# Recognizing a NIPSNAP domain: a minibinder and its mutations

A tryptophan on a strand of the target offers a binder both a broad aromatic ring and a backbone available for hydrogen bonding. The target is a NIPSNAP domain-containing protein from Mycobacteriaceae, and its partner is a helical minibinder of 93 residues. All structures and outcomes here are computed estimates of the interface, untested by experiment.

Target sequence: MTVVSFVLLRPKPGTNWDAIQKHIKKGCDLARKHGAENVTTLWNVAGGPATGTLAVLSSTADWTSYGKVQESMMADADMQALMSDPKSPIASWETYLSQTIPDI

Starting binder: SEFEARLERIRESMRRAVEAVREEARAKGLPGELVEVLRRALRMYLMGLPQTPETFRLMREKMREAKASAAEVEEARRLFVRYARLVLEHNAQ

The binder's loop after helix 2 meets that tryptophan, Trp93, while helix 3 lies near target Ser84. Helix 4 runs along the target from Ala75 to Trp63. Each design mutates the parent, meaning the best binder so far.

## Q51I and T52Y

In the binder's loop, Gln51 rests on target Trp93 and hydrogen-bonds to it, including backbone to backbone, while Thr52 touches target Ser92. Mutating them to isoleucine and tyrosine is predicted to be deleterious. The binder cannot be placed reliably, and neither mutation can be singled out.

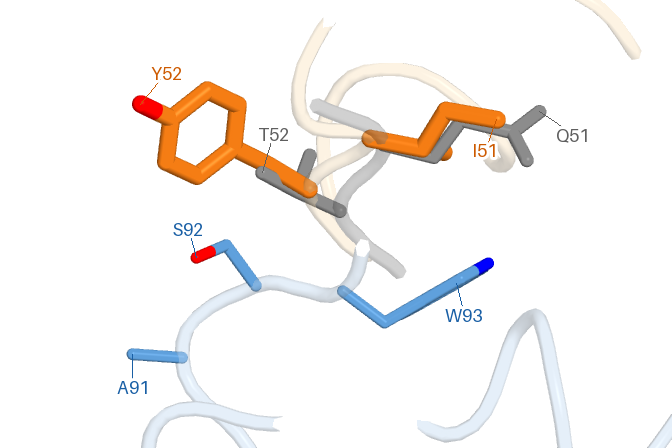
Q51I and T52Y beside target Ala91, Ser92 and Trp93, with old side chains gray, new ones orange and target residues blue. Here and below, any dashes link polar atoms that lie close in one sampled model; only those that persist from model to model count as bonds in the text.

## R60Q

Arg60, on binder helix 3, hydrogen-bonds to target Ser84. With glutamine here, predicted binding is greatly improved, and this design becomes the parent. Gln60 bonds to both Gln80 and Ser84 of the target, and binder Phe56 gains contact with Trp93. The shorter, neutral amide can both donate and accept hydrogen bonds, which probably suits this polar patch.

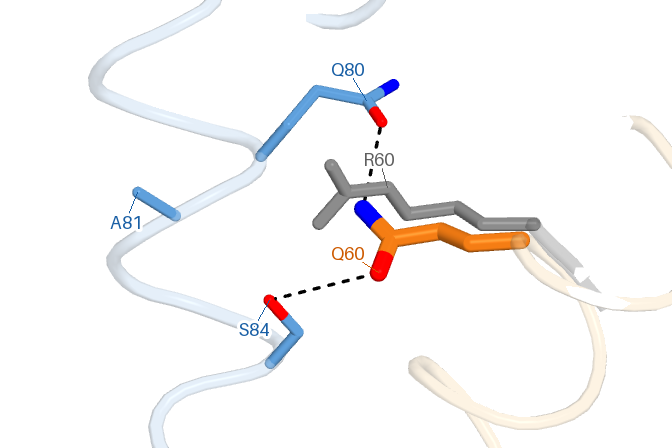
R60Q with target Gln80, Ala81 and Ser84.

## F80N and V81E

On binder helix 4, Phe80 lies against target Met74, and Val81 against Gly67, Gln70 and Glu71. Substituting asparagine and glutamate sharply reduces predicted binding. Asn80 makes no lasting contact, Glu81 meets target Glu71 and Met74, and binder Arg77 leaves Ala75. Lost hydrophobic cover and neighboring negative charges may both contribute.

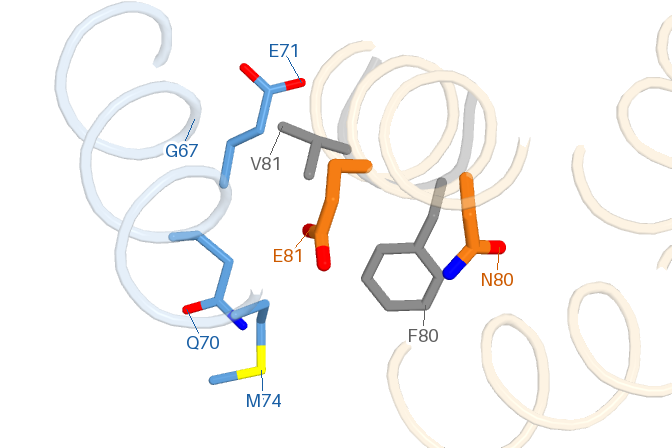
F80N and V81E with target Gly67, Gln70, Glu71 and Met74.

## A92R

Ala92, near the end of binder helix 4, nestles against target Trp63 and Gln99. Arginine is predicted to be strongly deleterious. No dependable arrangement of the complex emerges, perhaps because a long, charged side chain fits poorly where a methyl group sat.

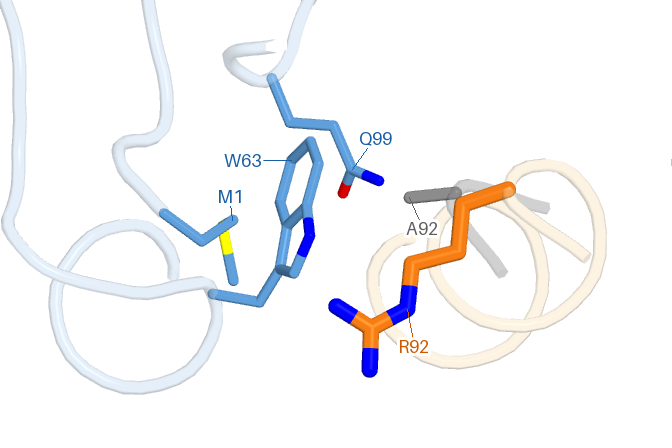
A92R with target Met1, Trp63 and Gln99.

## L49K and T52I

Leu49 of the binder's loop grazes target Trp93, and Thr52 contacts Ser92. When they become lysine and isoleucine, predicted binding is greatly reduced. The binder's placement is uncertain, so contacts offer no explanation. The earlier loop pair also replaces Thr52, but neither design isolates its role.

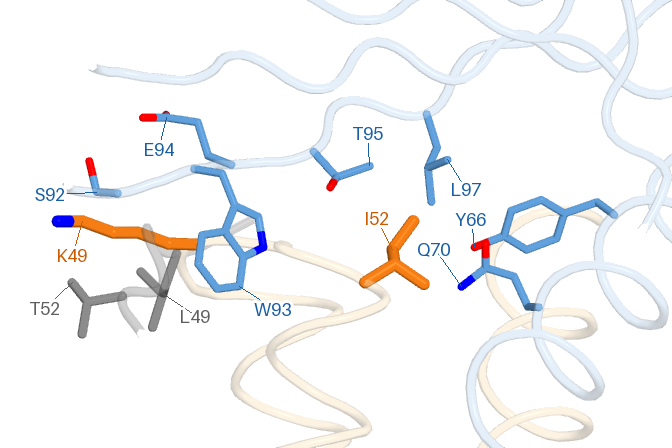
L49K and T52I, laid onto the parent's pose, with target residues including Ser92, Trp93 and Glu94.

## R77K and L88M

Two conservative mutations fall on binder helix 4, where Arg77 touches target Met74 and Ala75, and Leu88 sits among Trp63, Tyr66 and Leu97. Together they reduce predicted binding. Lys77 only brushes its partners, Met88 loses Tyr66, and binder Ala92 loses Gln99. Looser packing apparently outweighs new contacts made by binder Pro50 and Gln60.

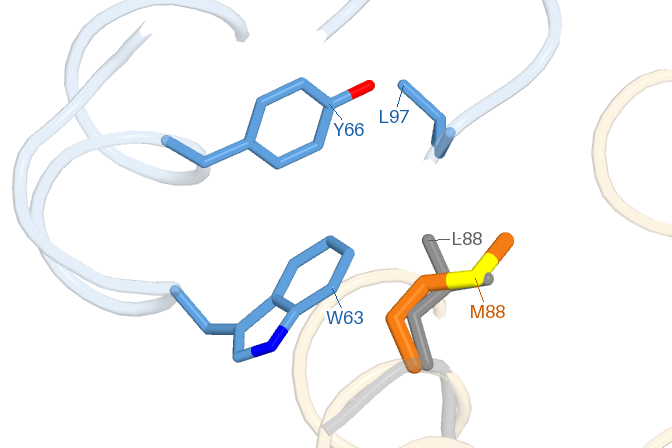
L88M with target Trp63, Tyr66 and Leu97.

## P53Q

Pro53 begins binder helix 3 and leans on target Trp93. Glutamine is predicted to be neutral, and the parent is kept. Gln53 reaches target Ser84, Asp85 and Ser88, hydrogen-bonding to Ser88 and the Ile90 backbone. However, binder Phe56 leaves Trp93 and Gln60 loses its hydrogen bonds, so gains and losses plausibly cancel.

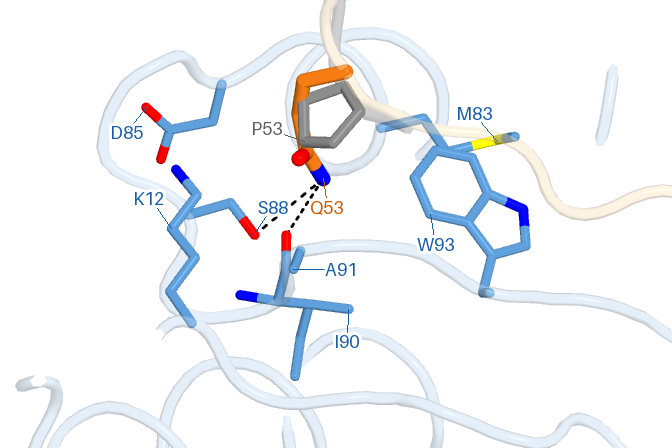
P53Q with target residues including Asp85, Ser88, Ile90 and Trp93.

## E89Y and A92G

On binder helix 4, Glu89 and Ala92 both contact target Trp63, and Ala92 also touches Gln99. With tyrosine and glycine in their places, predicted binding is reduced. Tyr89 hardly reaches Trp63, and Gly92 makes only a backbone hydrogen bond to Gln99. Poorer cover of the tryptophan is a likely cause, and glycine may also loosen the helix end.

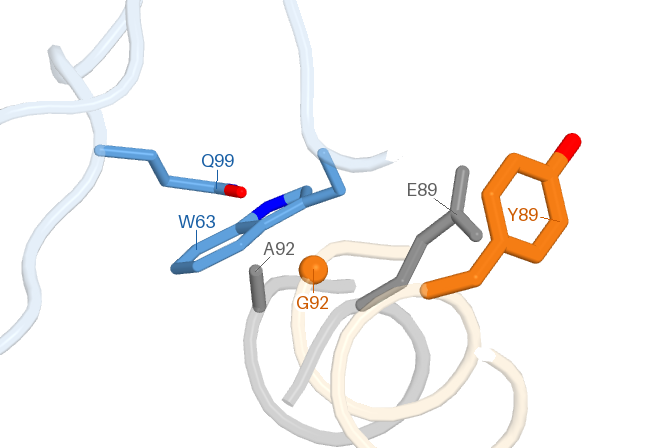
E89Y and A92G with target Trp63 and Gln99.

## P53R and E89H

Binder Pro53 touches target Trp93, and binder Glu89 touches Trp63. Arginine and histidine together are predicted to be highly deleterious. With no trustworthy model of the complex, the cause could lie at either site.

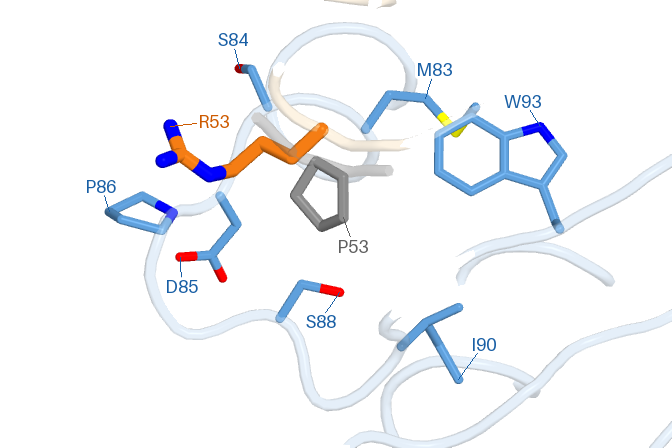
P53R with target residues including Ser84, Asp85 and Trp93.

## L7A and Y45H

Tyr45, on binder helix 2, hydrogen-bonds to target Tyr66 and rests on Leu97, whereas Leu7, on helix 1, has no regular target partner. The paired mutation is predicted to be beneficial, and this design becomes the parent. His45 keeps the hydrogen bond, Ala7 stays off the interface, and binder Arg77 gains target Glu71. The smaller polar ring may fit better beside Tyr66, although its effect cannot be separated from that of L7A.

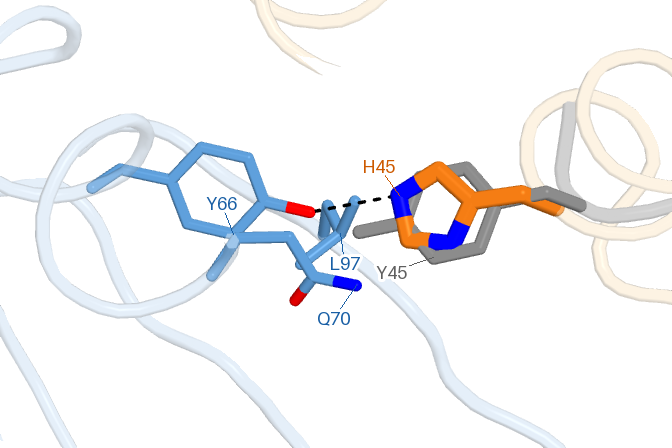
Y45H with target Tyr66, Gln70 and Leu97.

## K28R and E74A

Neither Lys28, on binder helix 1, nor Glu74, on helix 4, consistently touches the target. With arginine and alanine, predicted binding is improved, and both mutations are carried forward. The new residues also lack target partners, while binder Phe56 loses Trp93 and Gln60 its bond to Gln80, so contacts do not explain the gain. Glu74 lies near target Glu71 in the starting model, making relief of charge repulsion one possibility.

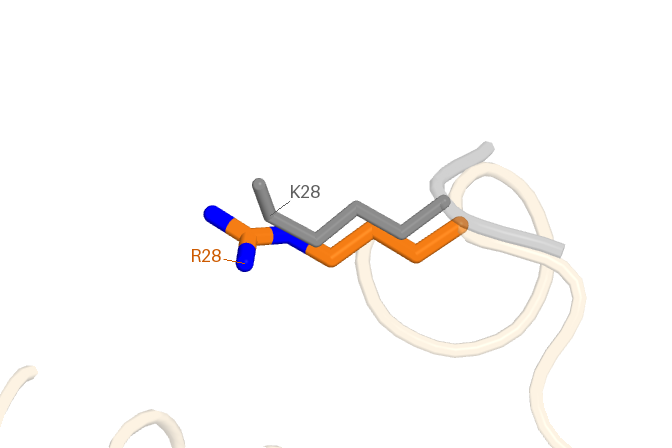
K28R, with no target residue near enough to draw.

## A5R

Ala5 sits on binder helix 1, outside the interface. Arginine leaves predicted binding essentially unchanged, and the parent stays. Arg5 finds no target partner. Elsewhere, binder Phe56 regains Trp93 and the Ala92 backbone bonds to target Gln99, without evident benefit.

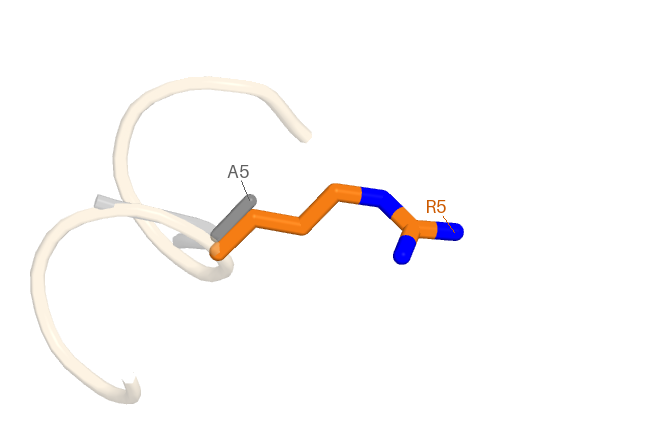
A5R, with no target residue in range.

## Q51V

Binder Gln51 lies against target Trp93, and their backbones share a hydrogen bond. Valine is predicted to be neutral and is not adopted. Val51 preserves both interactions, while binder Phe56 gains Trp93 and Thr52 loses Ser92. The glutamine amide thus seems dispensable, which hints that T52Y may be the costlier partner of the earlier Q51I.

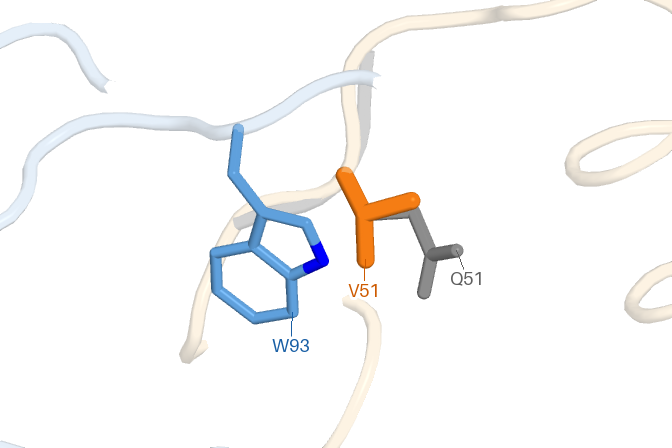
Q51V with target Trp93.

## M14N and A20G

Met14 and Ala20, on binder helix 1, make no sustained contact with the target. After mutation to asparagine and glycine, predicted binding is about the same, and the parent is retained. Both positions remain outside the interface, which probably explains the tolerance, though binder Arg57 slips off target Pro86.

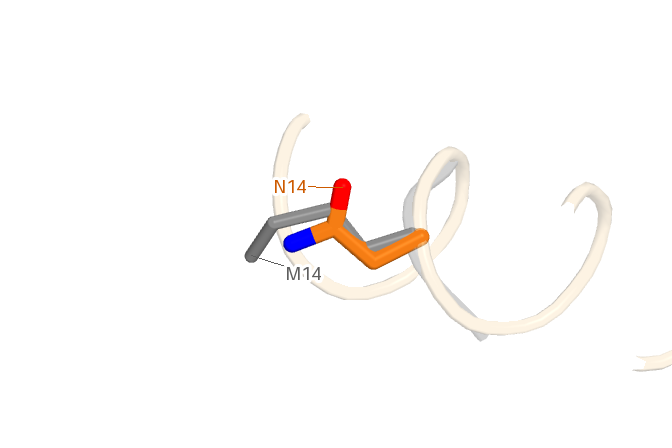
M14N, with no target residue close enough to show.

## R85Y

Arg85, on binder helix 4, stretches across target Trp63, Thr64 and Tyr66. Tyrosine greatly reduces predicted binding. Its ring lies against Tyr66, Gly67 and Gln70 instead. Binder His45 and Leu88 both lose target Tyr66, and Val81 loses Gln70. Disrupting this cluster seems to cost more than binder Phe56 and Gln60 recover through added contacts.

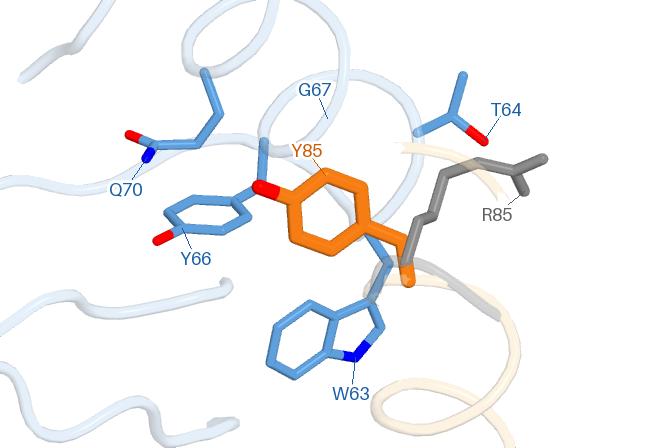
R85Y with target Trp63, Thr64, Tyr66, Gly67 and Gln70.

## Y83H

Tyr83 also belongs to binder helix 4 but has no persistent target partner. Histidine is predicted to be neutral, so the parent stands. His83 does not engage the target either, suggesting that this position contributes little to recognition.

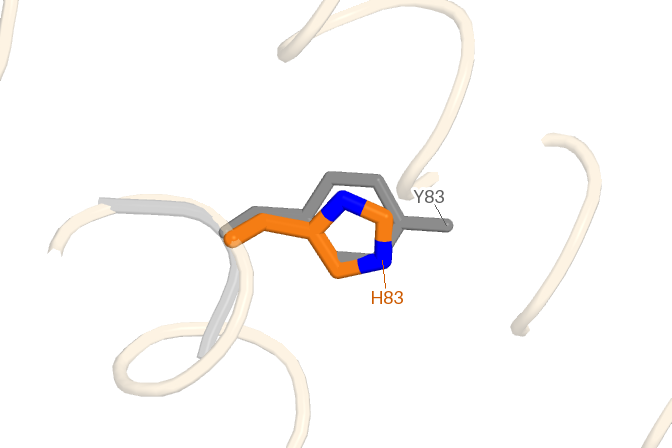
Y83H, with no target residue near enough to draw.

## P53T

Binder Pro53 still leans on target Trp93 in the parent. With threonine, predicted binding is sharply reduced. Thr53 makes no lasting contact, binder Arg57 and Gln60 lose their hydrogen bonds to target Ser84, and Arg57 leaves Pro86. Proline may help seat helix 3, and threonine, unlike the longer glutamine, apparently cannot compensate with new contacts.

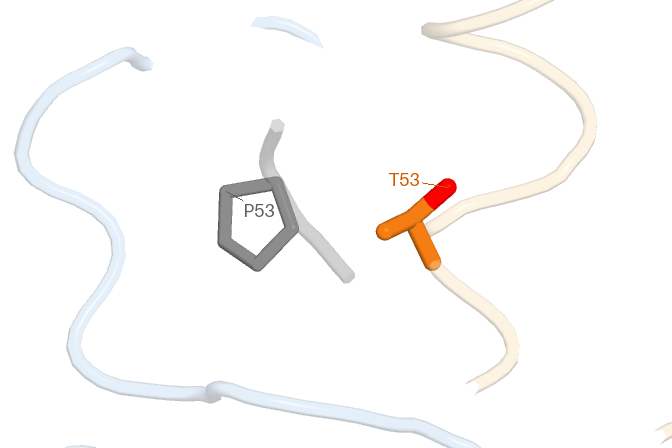
P53T, with the parent laid onto the new pose and no target residue in range.

## A5R and E72D

Binder Ala5, on helix 1, and Glu72, on helix 4, both lie outside the interface. Arginine and aspartate leave predicted binding about unchanged, and neither is kept. The new side chains do not engage the target, and binder Arg57 again loses Pro86 at little apparent cost.

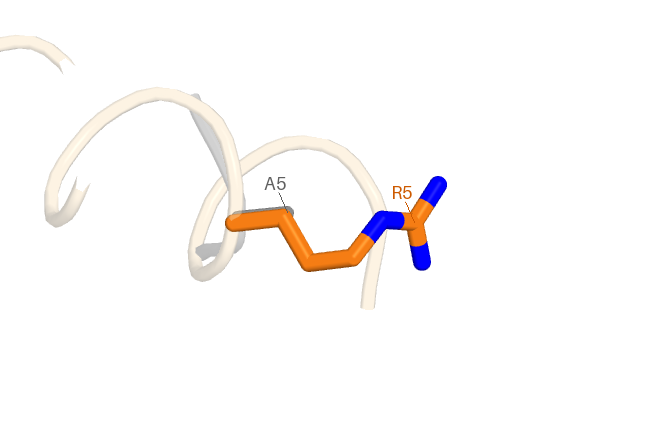
A5R in the double mutant, with no target residue close enough to show.

## The resulting binder and the target's preferences

The best design carries L7A, K28R, Y45H, R60Q and E74A. Its interface is modelled with confidence, and predicted binding is greatly improved over the start.

Final binder: SEFEARAERIRESMRRAVEAVREEARARGLPGELVEVLRRALRMHLMGLPQTPETFRLMQEKMREAKASAAEVAEARRLFVRYARLVLEHNAQ

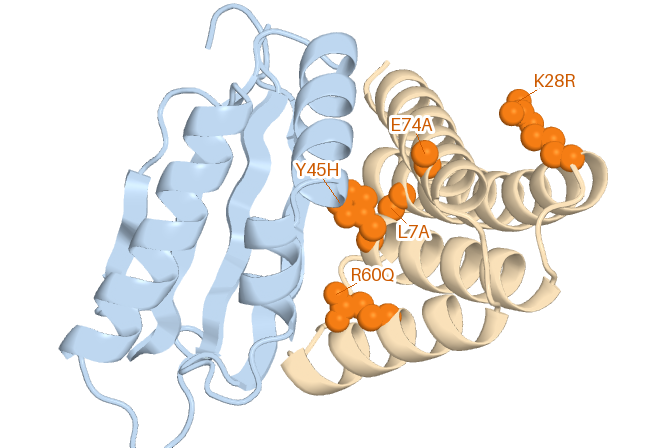
The final complex, with the target pale blue, the binder pale orange and the mutated side chains as orange spheres.

The predictions favor close packing along binder helix 4. Hydrophobic Phe80 and Val81 cover the target from Gly67 to Met74, with the long Arg77 alongside. Binder Arg85, Leu88, Glu89 and the small Ala92 surround target Trp63. At target Trp93, the models favor a backbone hydrogen bond from binder position 51, whether glutamine or valine, followed by Thr52 and Pro53, with Phe56 covering nearby target Met83. Moderately sized hydrogen-bonding side chains suit the polar contacts, with binder Gln60 at target Ser84 and, less certainly, His45 at Tyr66.

The predictions disfavor arginine at binder position 92, tyrosine at 85 and threonine at 53. Paired mutations also caution against polar residues at 80 and 81, larger hydrophobic ones at 52, and changes that loosen packing around target Trp63. An acidic binder residue near target Glu71 may likewise be best avoided.